# Fitting an antibody to a glyoxalase-like protein

The surface this antibody covers on its target, a glyoxalase-like domain-containing protein, centres on a largely hydrophobic helix and the loop leading into it. Charged and polar side chains lie around the rim.

The target sequence: MGVEVQVTFDCADPGALVEFWAYAVGGTVQPPPDGFASWAEALTAWGVPISEHNSRSAVIDPGGVTPRLFFQRVPEPKTAKNRVHLDLRAAPGLTGASRTGSAWAT

The starting antibody Fv: VH: EVQLVQSGAEVKKPGSSVKVSCKASGYTFTDHYIHWVRQAPGQGLEWIGYIEPASGQTKYAQKFQGRVTLTSDKSTSTAYMELSSLRSEDTAVYYCARRKRGRLGFAVWGQGTTVTVSS VL: DIQMTQSPSSLSASVGDRVTITCRASEHVIPIVSWYQQKPGKVPKLLIYNNDKLQEGVPSRFSGSGSGTDFTLTISSLQPEDVATYYCQHFYDELWTFGQGTRLEIK

In silico complex, binder last:
């Protein structure tokens, strides 16, 4: 029996990278929990300082094809290329598959 | 109404530095990003970098790494771009632009600041 | 390093024509592209963000699309006020890069 996988990206700007990957995999940016109109509202209610509001973000795939992609801000700049790649493959025969190519984790 | 108002034109000598200001109004300054873009006379747009005022996070295009410093002052809702070791090739109009959180495009632009570098 | 090459560099068309401008990434990557219009002496204006999302207040004759490394801005029926230089911009690997621009004129 397999376990669920989450892919985590260390990055400088989770809020920008999450938009890139939501588009790339056909997923959605994870919405705030029920009862909040925005992440800013939720994070403020939880006492998270404004400087940390863009520290984390995630892509979800309600269709269950892509695992959750999680993005966290780290202070370290990228100094080498990644040793793990995410290769995106268009599904055969689907009209939405006109987008092709490989994307790399940052 | 969202506005970005930039400081006035500058004339500089080679080897000096320039600091351009960008005052934001009409929105919560710490909610979004300020990008800097330049345009040399008759040329295209060139991305310089951004700052996220809430965290102080910056990112610079490789071409400008080591010569540019982006800062902001939350109390005055003002972003700053300082470019050092100026050369004649740095003659351009410098823009600040706001990128709304959750979007990958720059919808609001300052009026531009002309920086002329000449001996 | 990803480069975005716009084509054509200049273009002349008649009012009512369908106009397309292409921006191509230099590598097999999937960037996110935005499109800007700049009229002479004016600041750039965002038209399209996130590849195909129309910015508020932008006429619906403007649309964006992408396939593989090719990204396209389309003006479905050219109007006299659309005379401008158009720039694509891509986001990839946390970096932002503008294309070199396409000058659009009316015949």

Structures and binding changes alike come from computer prediction, not from experiment. Numbering is sequential along each chain, and each step edits the best design so far and is compared with it.

## The central helix and its neighbours

Step 1. Heavy-chain Y50 grazes target A12 and D13, while light-chain F91 rests on target A16, L17 and F20. Is heavy-chain Y50F with light-chain F91Y likely to reinforce the interaction?

Result: Yes, binding is predicted to strengthen, and both edits carry forward. Heavy-chain F50 settles against target D13, and light-chain Y91 adds a hydrogen bond to the target L17 backbone. Both keep their rings, and either could explain the gain.

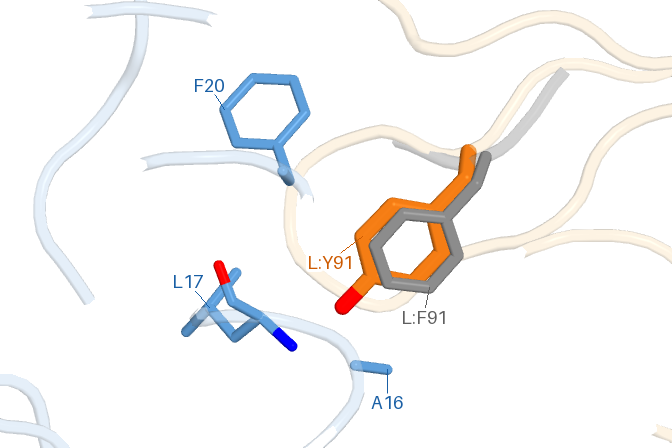
Light-chain F91Y, with the old side chain gray, the new one orange, and target A16, L17 and F20 blue. Dashes in these pictures mark polar contacts in a single prediction; some don't hold up in repeat predictions, and the text doesn't count them.

Step 2. Heavy-chain T30 skims target I50; light-chain Y92 contacts target F20, A103 and W104. Does heavy-chain T30I with light-chain Y92N make a stronger, weaker or unchanged binder?

Result: A weaker predicted binder. Heavy-chain I30 meets target I50, but light-chain N92 hardly reaches target F20. Losing the aromatic ring probably outweighs the added packing.

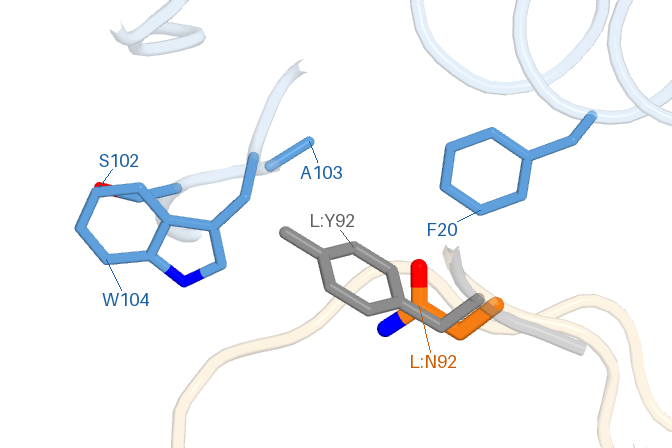
Light-chain Y92N beside target F20, A103 and W104.

Step 3. Heavy-chain Q57 lies against target A12 and R73; light-chain N51 hydrogen-bonds to target Y23. How does heavy-chain Q57L with light-chain N51F affect binding?

Result: Unfavourably: modelled binding suffers. The leucine touches target A12 and D13, and the phenylalanine target Y23 and A97. Neither side chain can hydrogen-bond, which may be the cost.

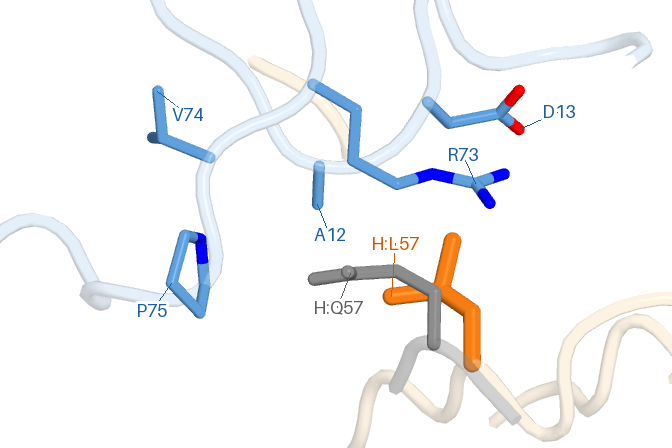
Heavy-chain Q57L beside target A12, D13 and R73.

Step 4. Heavy-chain E52 forms a salt bridge with target R73 and a hydrogen bond with target N54, which heavy-chain R101 brushes. Is heavy-chain E52H/R101H likely to reinforce binding?

Result: No, predicted binding falls sharply. The model cannot place the antibody reliably, though losing the negative charge facing target R73 is a plausible cause.

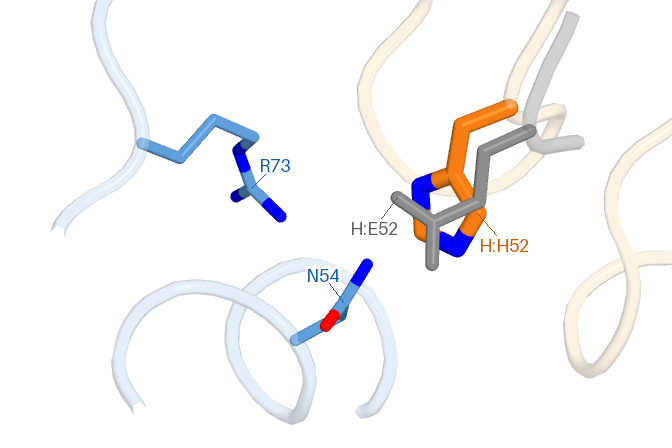
Heavy-chain E52H, overlaid on the earlier pose, near target N54 and R73.

Step 5. Heavy-chain R101 brushes target N54, and light-chain Y91 hydrogen-bonds to the target L17 backbone. Is binding stronger, weaker or unchanged with heavy-chain R101Y and light-chain Y91F?

Result: About unchanged in the prediction, so neither edit is kept. The new tyrosine leans on target N54; the phenylalanine keeps the helix packing without the hydrogen bond. Either that bond matters little or the edits offset each other.

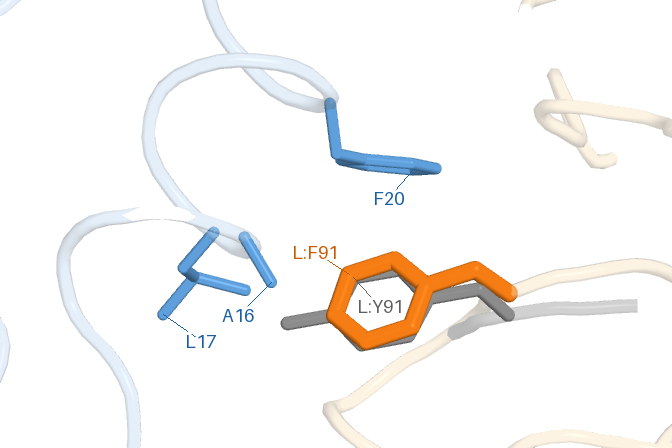
Light-chain Y91F against target A16, L17 and F20.

## The loop before the helix, and the rim

Step 6. Heavy-chain Q57 contacts target A12 and R73, and light-chain I30 touches target Y23. What is the effect of heavy-chain Q57Y with light-chain I30V?

Result: Very unfavourable for predicted binding. The valine sits against target G101. The tyrosine retains target R73, but both it and heavy-chain K59 lose target A12, suggesting a poorer fit along the loop.

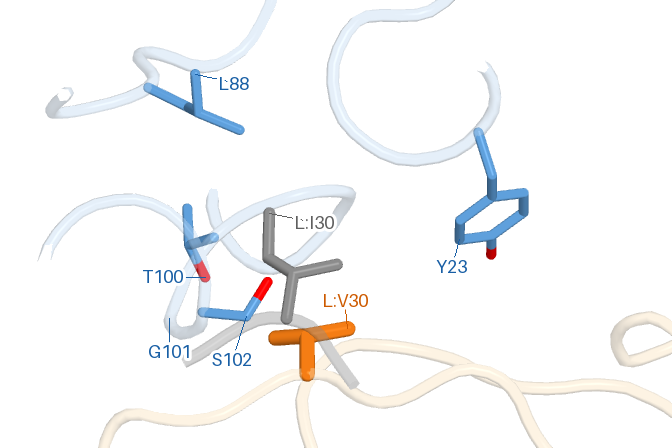
Light-chain I30V near target Y23 and G101.

Step 7. Light-chain V29 grazes target S102, while light-chain E94 hydrogen-bonds to the backbone of target A12 and D13. Is light-chain V29Q/E94Y likely to reinforce the interaction?

Result: No, it is predicted to be badly undermined, and no dependable pose emerges. A carboxylate suits backbone amide groups, and tyrosine probably cannot reproduce that grip.

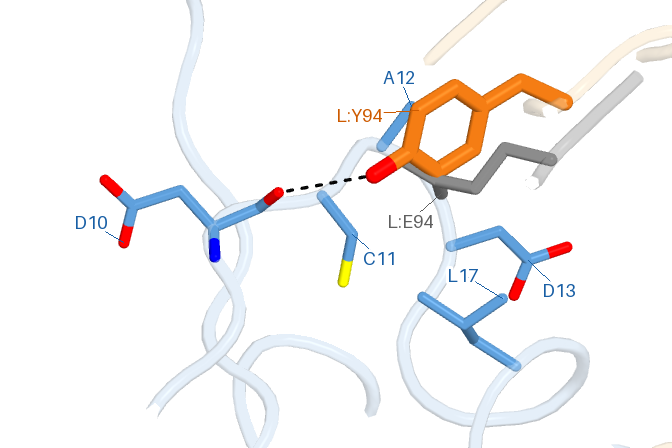
Light-chain E94Y beside target C11, A12 and D13.

Step 8. Heavy-chain F50 rests on target D13, and light-chain V29 skims target S102. Does heavy-chain F50W with light-chain V29F leave binding stronger, weaker or the same?

Result: Computed binding is about the same, and neither edit stays. The tryptophan covers target A12 and D13 as heavy-chain K59 loses target A12, perhaps an even trade. The phenylalanine scarcely reaches target T100.

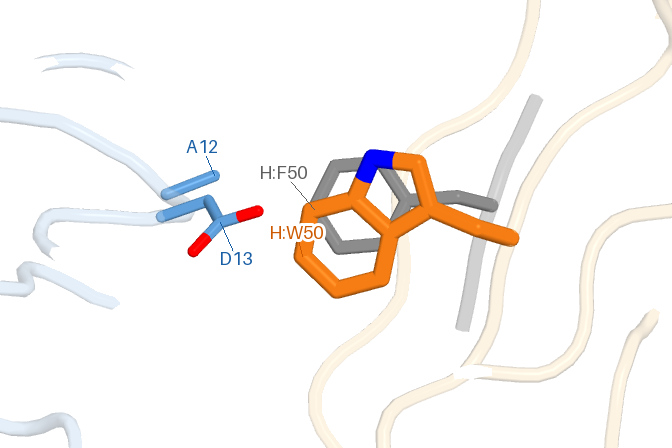
Heavy-chain F50W against target A12 and D13.

## Along the helix flanks

Step 9. Heavy-chain G102 just reaches target E19, and light-chain I30 touches target Y23. How does heavy-chain G102Y with light-chain I30Y affect binding?

Result: Neutrally: predicted binding hardly moves, and the edits are dropped. Heavy-chain Y102 meets target G15, V18, E19 and V29, while light-chain Y30 lies along target R99 to G101. Extra contact brings no evident benefit here.

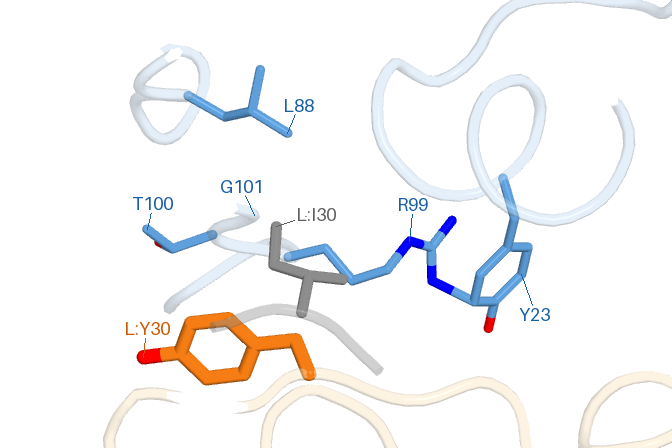
Light-chain I30Y near target Y23, R99, T100 and G101.

Step 10. Heavy-chain T30 brushes target I50; light-chain N51 hydrogen-bonds to target Y23. Is heavy-chain T30L with light-chain N51Y likely to reinforce binding?

Result: No, a large loss is predicted. The leucine packs against target I50 and the tyrosine against target Y23, without the hydrogen bond. As in step 3, a ring seems a poor substitute for the small amide, though neither step isolates it.

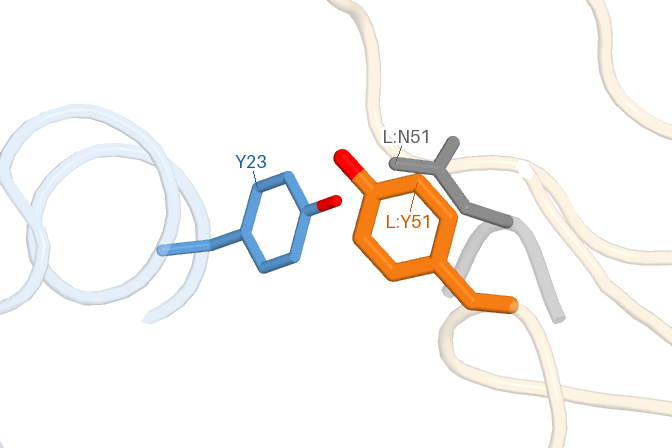
Light-chain N51Y beside target Y23.

Step 11. Heavy-chain R99 forms a salt bridge with target D13, and light-chain I32 nestles against target F20 and Y23. Does heavy-chain R99F with light-chain I32W give a stronger, weaker or unchanged binder?

Result: A far weaker predicted binder, with no trustworthy placement. Removing a positive charge near acidic residues could be responsible, as could crowding the helix with tryptophan.

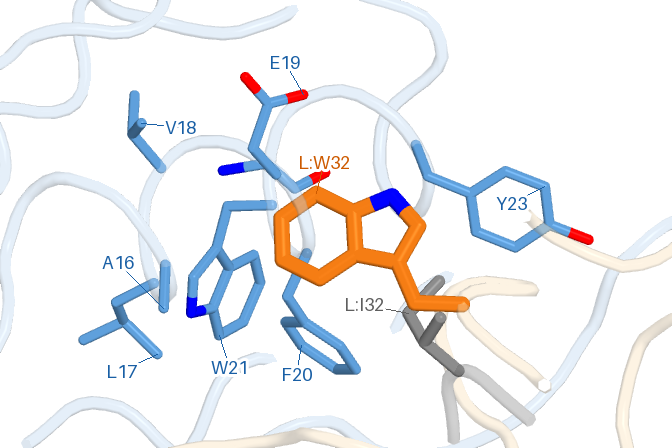
Light-chain I32W, overlaid on the earlier pose, near target F20 and Y23.

## The polar contacts and the periphery

Step 12. Heavy-chain Y33 hydrogen-bonds to target D13 and N54; light-chain D93 pairs with target K78. What does heavy-chain Y33N with light-chain D93E do to binding?

Result: The effect is favourable: predicted binding improves, and both edits carry forward. The asparagine keeps the bond to target D13, while the glutamate finds no lasting partner. Heavy-chain R99 loses its salt bridge to target D13 and gains contact with target A16. These contacts do not readily explain the improvement.

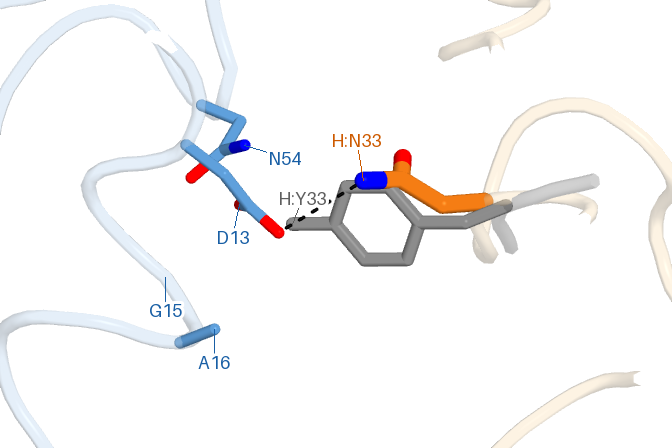
Heavy-chain Y33N near target D13 and N54.

Step 13. Heavy-chain E52 engages target N54 and R73, and the heavy-chain G102 backbone hydrogen-bonds to target E19. Is heavy-chain E52D/G102I likely to reinforce the interaction?

Result: No, it is expected to weaken. Both new residues only graze those partners, and heavy-chain R99 switches its salt bridge from target E19 to D13. Aspartate may be too short despite keeping the charge, or isoleucine may disturb its loop.

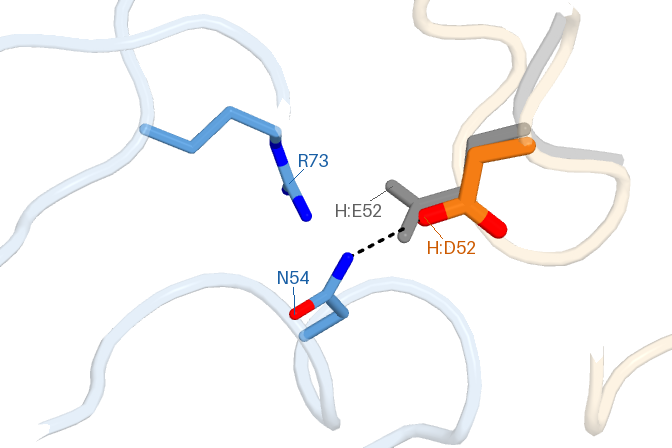
Heavy-chain E52D beside target N54 and R73.

Step 14. Neither light-chain E27 nor light-chain V29 now touches the target consistently. Is binding stronger, weaker or unchanged with light-chain E27D/V29Q?

Result: Stronger in the prediction, and both edits are kept. Neither new residue makes a persistent contact, leaving the gain unexplained. It does point to light-chain E94Y as the likelier culprit in step 7.

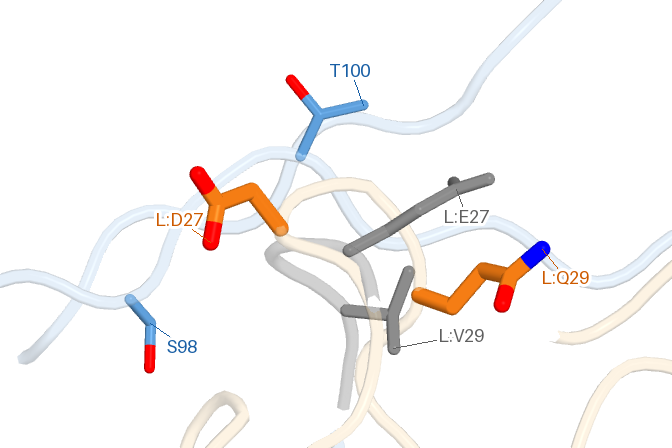
Light-chain E27D/V29Q near target S98 and T100.

Step 15. Heavy-chain F50 covers target A12 and D13; heavy-chain Q57 touches target A12 and R73 and hydrogen-bonds to the target V74 backbone. How does heavy-chain F50K/Q57F affect binding?

Result: Very unfavourably: modelled binding drops steeply and the pose is uncertain. Lost aromatic packing, a lost hydrogen bond, or both may be to blame.

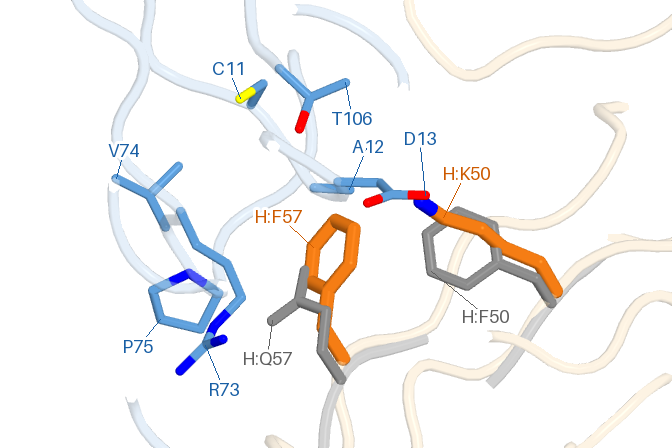
Heavy-chain F50K/Q57F, overlaid on the earlier pose, near target A12, D13, R73 and V74.

Step 16. Heavy-chain N33 hydrogen-bonds to target D13, and heavy-chain Q57 to the target V74 backbone. Is heavy-chain N33Y/Q57Y likely to reinforce binding?

Result: No, predicted binding is much weaker, without a reliable pose. Earlier designs accommodate heavy-chain Y33, so suspicion falls on replacing the glutamine.

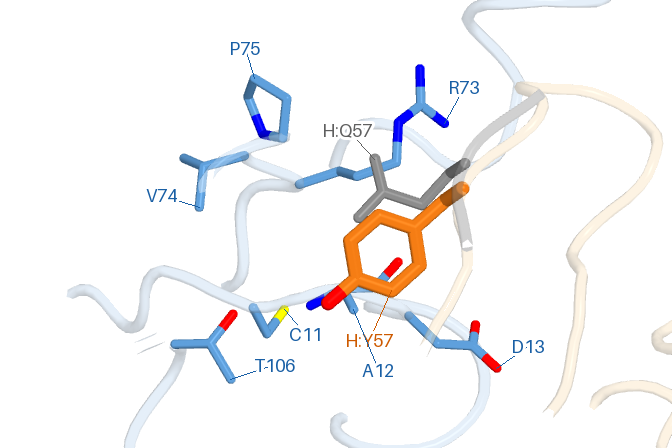
Heavy-chain Q57Y, overlaid on the earlier pose, near target A12, R73 and V74.

## The whole interface

The best design overall comes from step 14 and carries heavy-chain Y33N/Y50F and light-chain E27D/V29Q/F91Y/D93E. Its interface is confidently modelled, and its predicted binding is far better than the starting antibody's.

Its sequence: VH: EVQLVQSGAEVKKPGSSVKVSCKASGYTFTDHNIHWVRQAPGQGLEWIGFIEPASGQTKYAQKFQGRVTLTSDKSTSTAYMELSSLRSEDTAVYYCARRKRGRLGFAVWGQGTTVTVSS VL: DIQMTQSPSSLSASVGDRVTITCRASDHQIPIVSWYQQKPGKVPKLLIYNNDKLQEGVPSRFSGSGSGTDFTLTISSLQPEDVATYYCQHYYEELWTFGQGTRLEIK

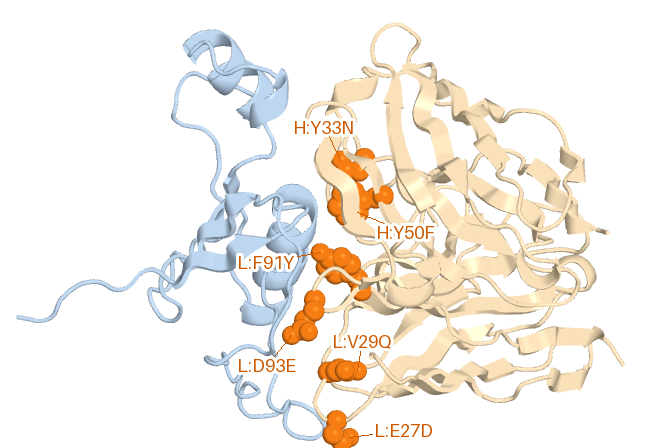
The final complex, with the target pale blue, the binder pale orange and the changed side chains as orange spheres.

On the target helix, the predictions favour aromatic rings at light-chain 91 and 92 and aliphatic side chains at light-chain 32 and heavy-chain 104, all gathered around target F20. Beside them, they favour a small amide at light-chain 51 for target Y23 and arginine at heavy-chain 99 near target E19.

Around target A12 and D13, they favour glutamate at light-chain 94, a ring at heavy-chain 50 and a hydrogen-bonding residue such as asparagine at heavy-chain 33. Heavy-chain E52 supplies charge and reach toward target R73 and N54, with heavy-chain Q57 alongside.

The predictions argue against swapping light-chain N51, light-chain E94 or heavy-chain Q57 for bulky, more hydrophobic residues, and against shortening heavy-chain E52. Because every step pairs its edits, each of these single-position preferences remains an inference.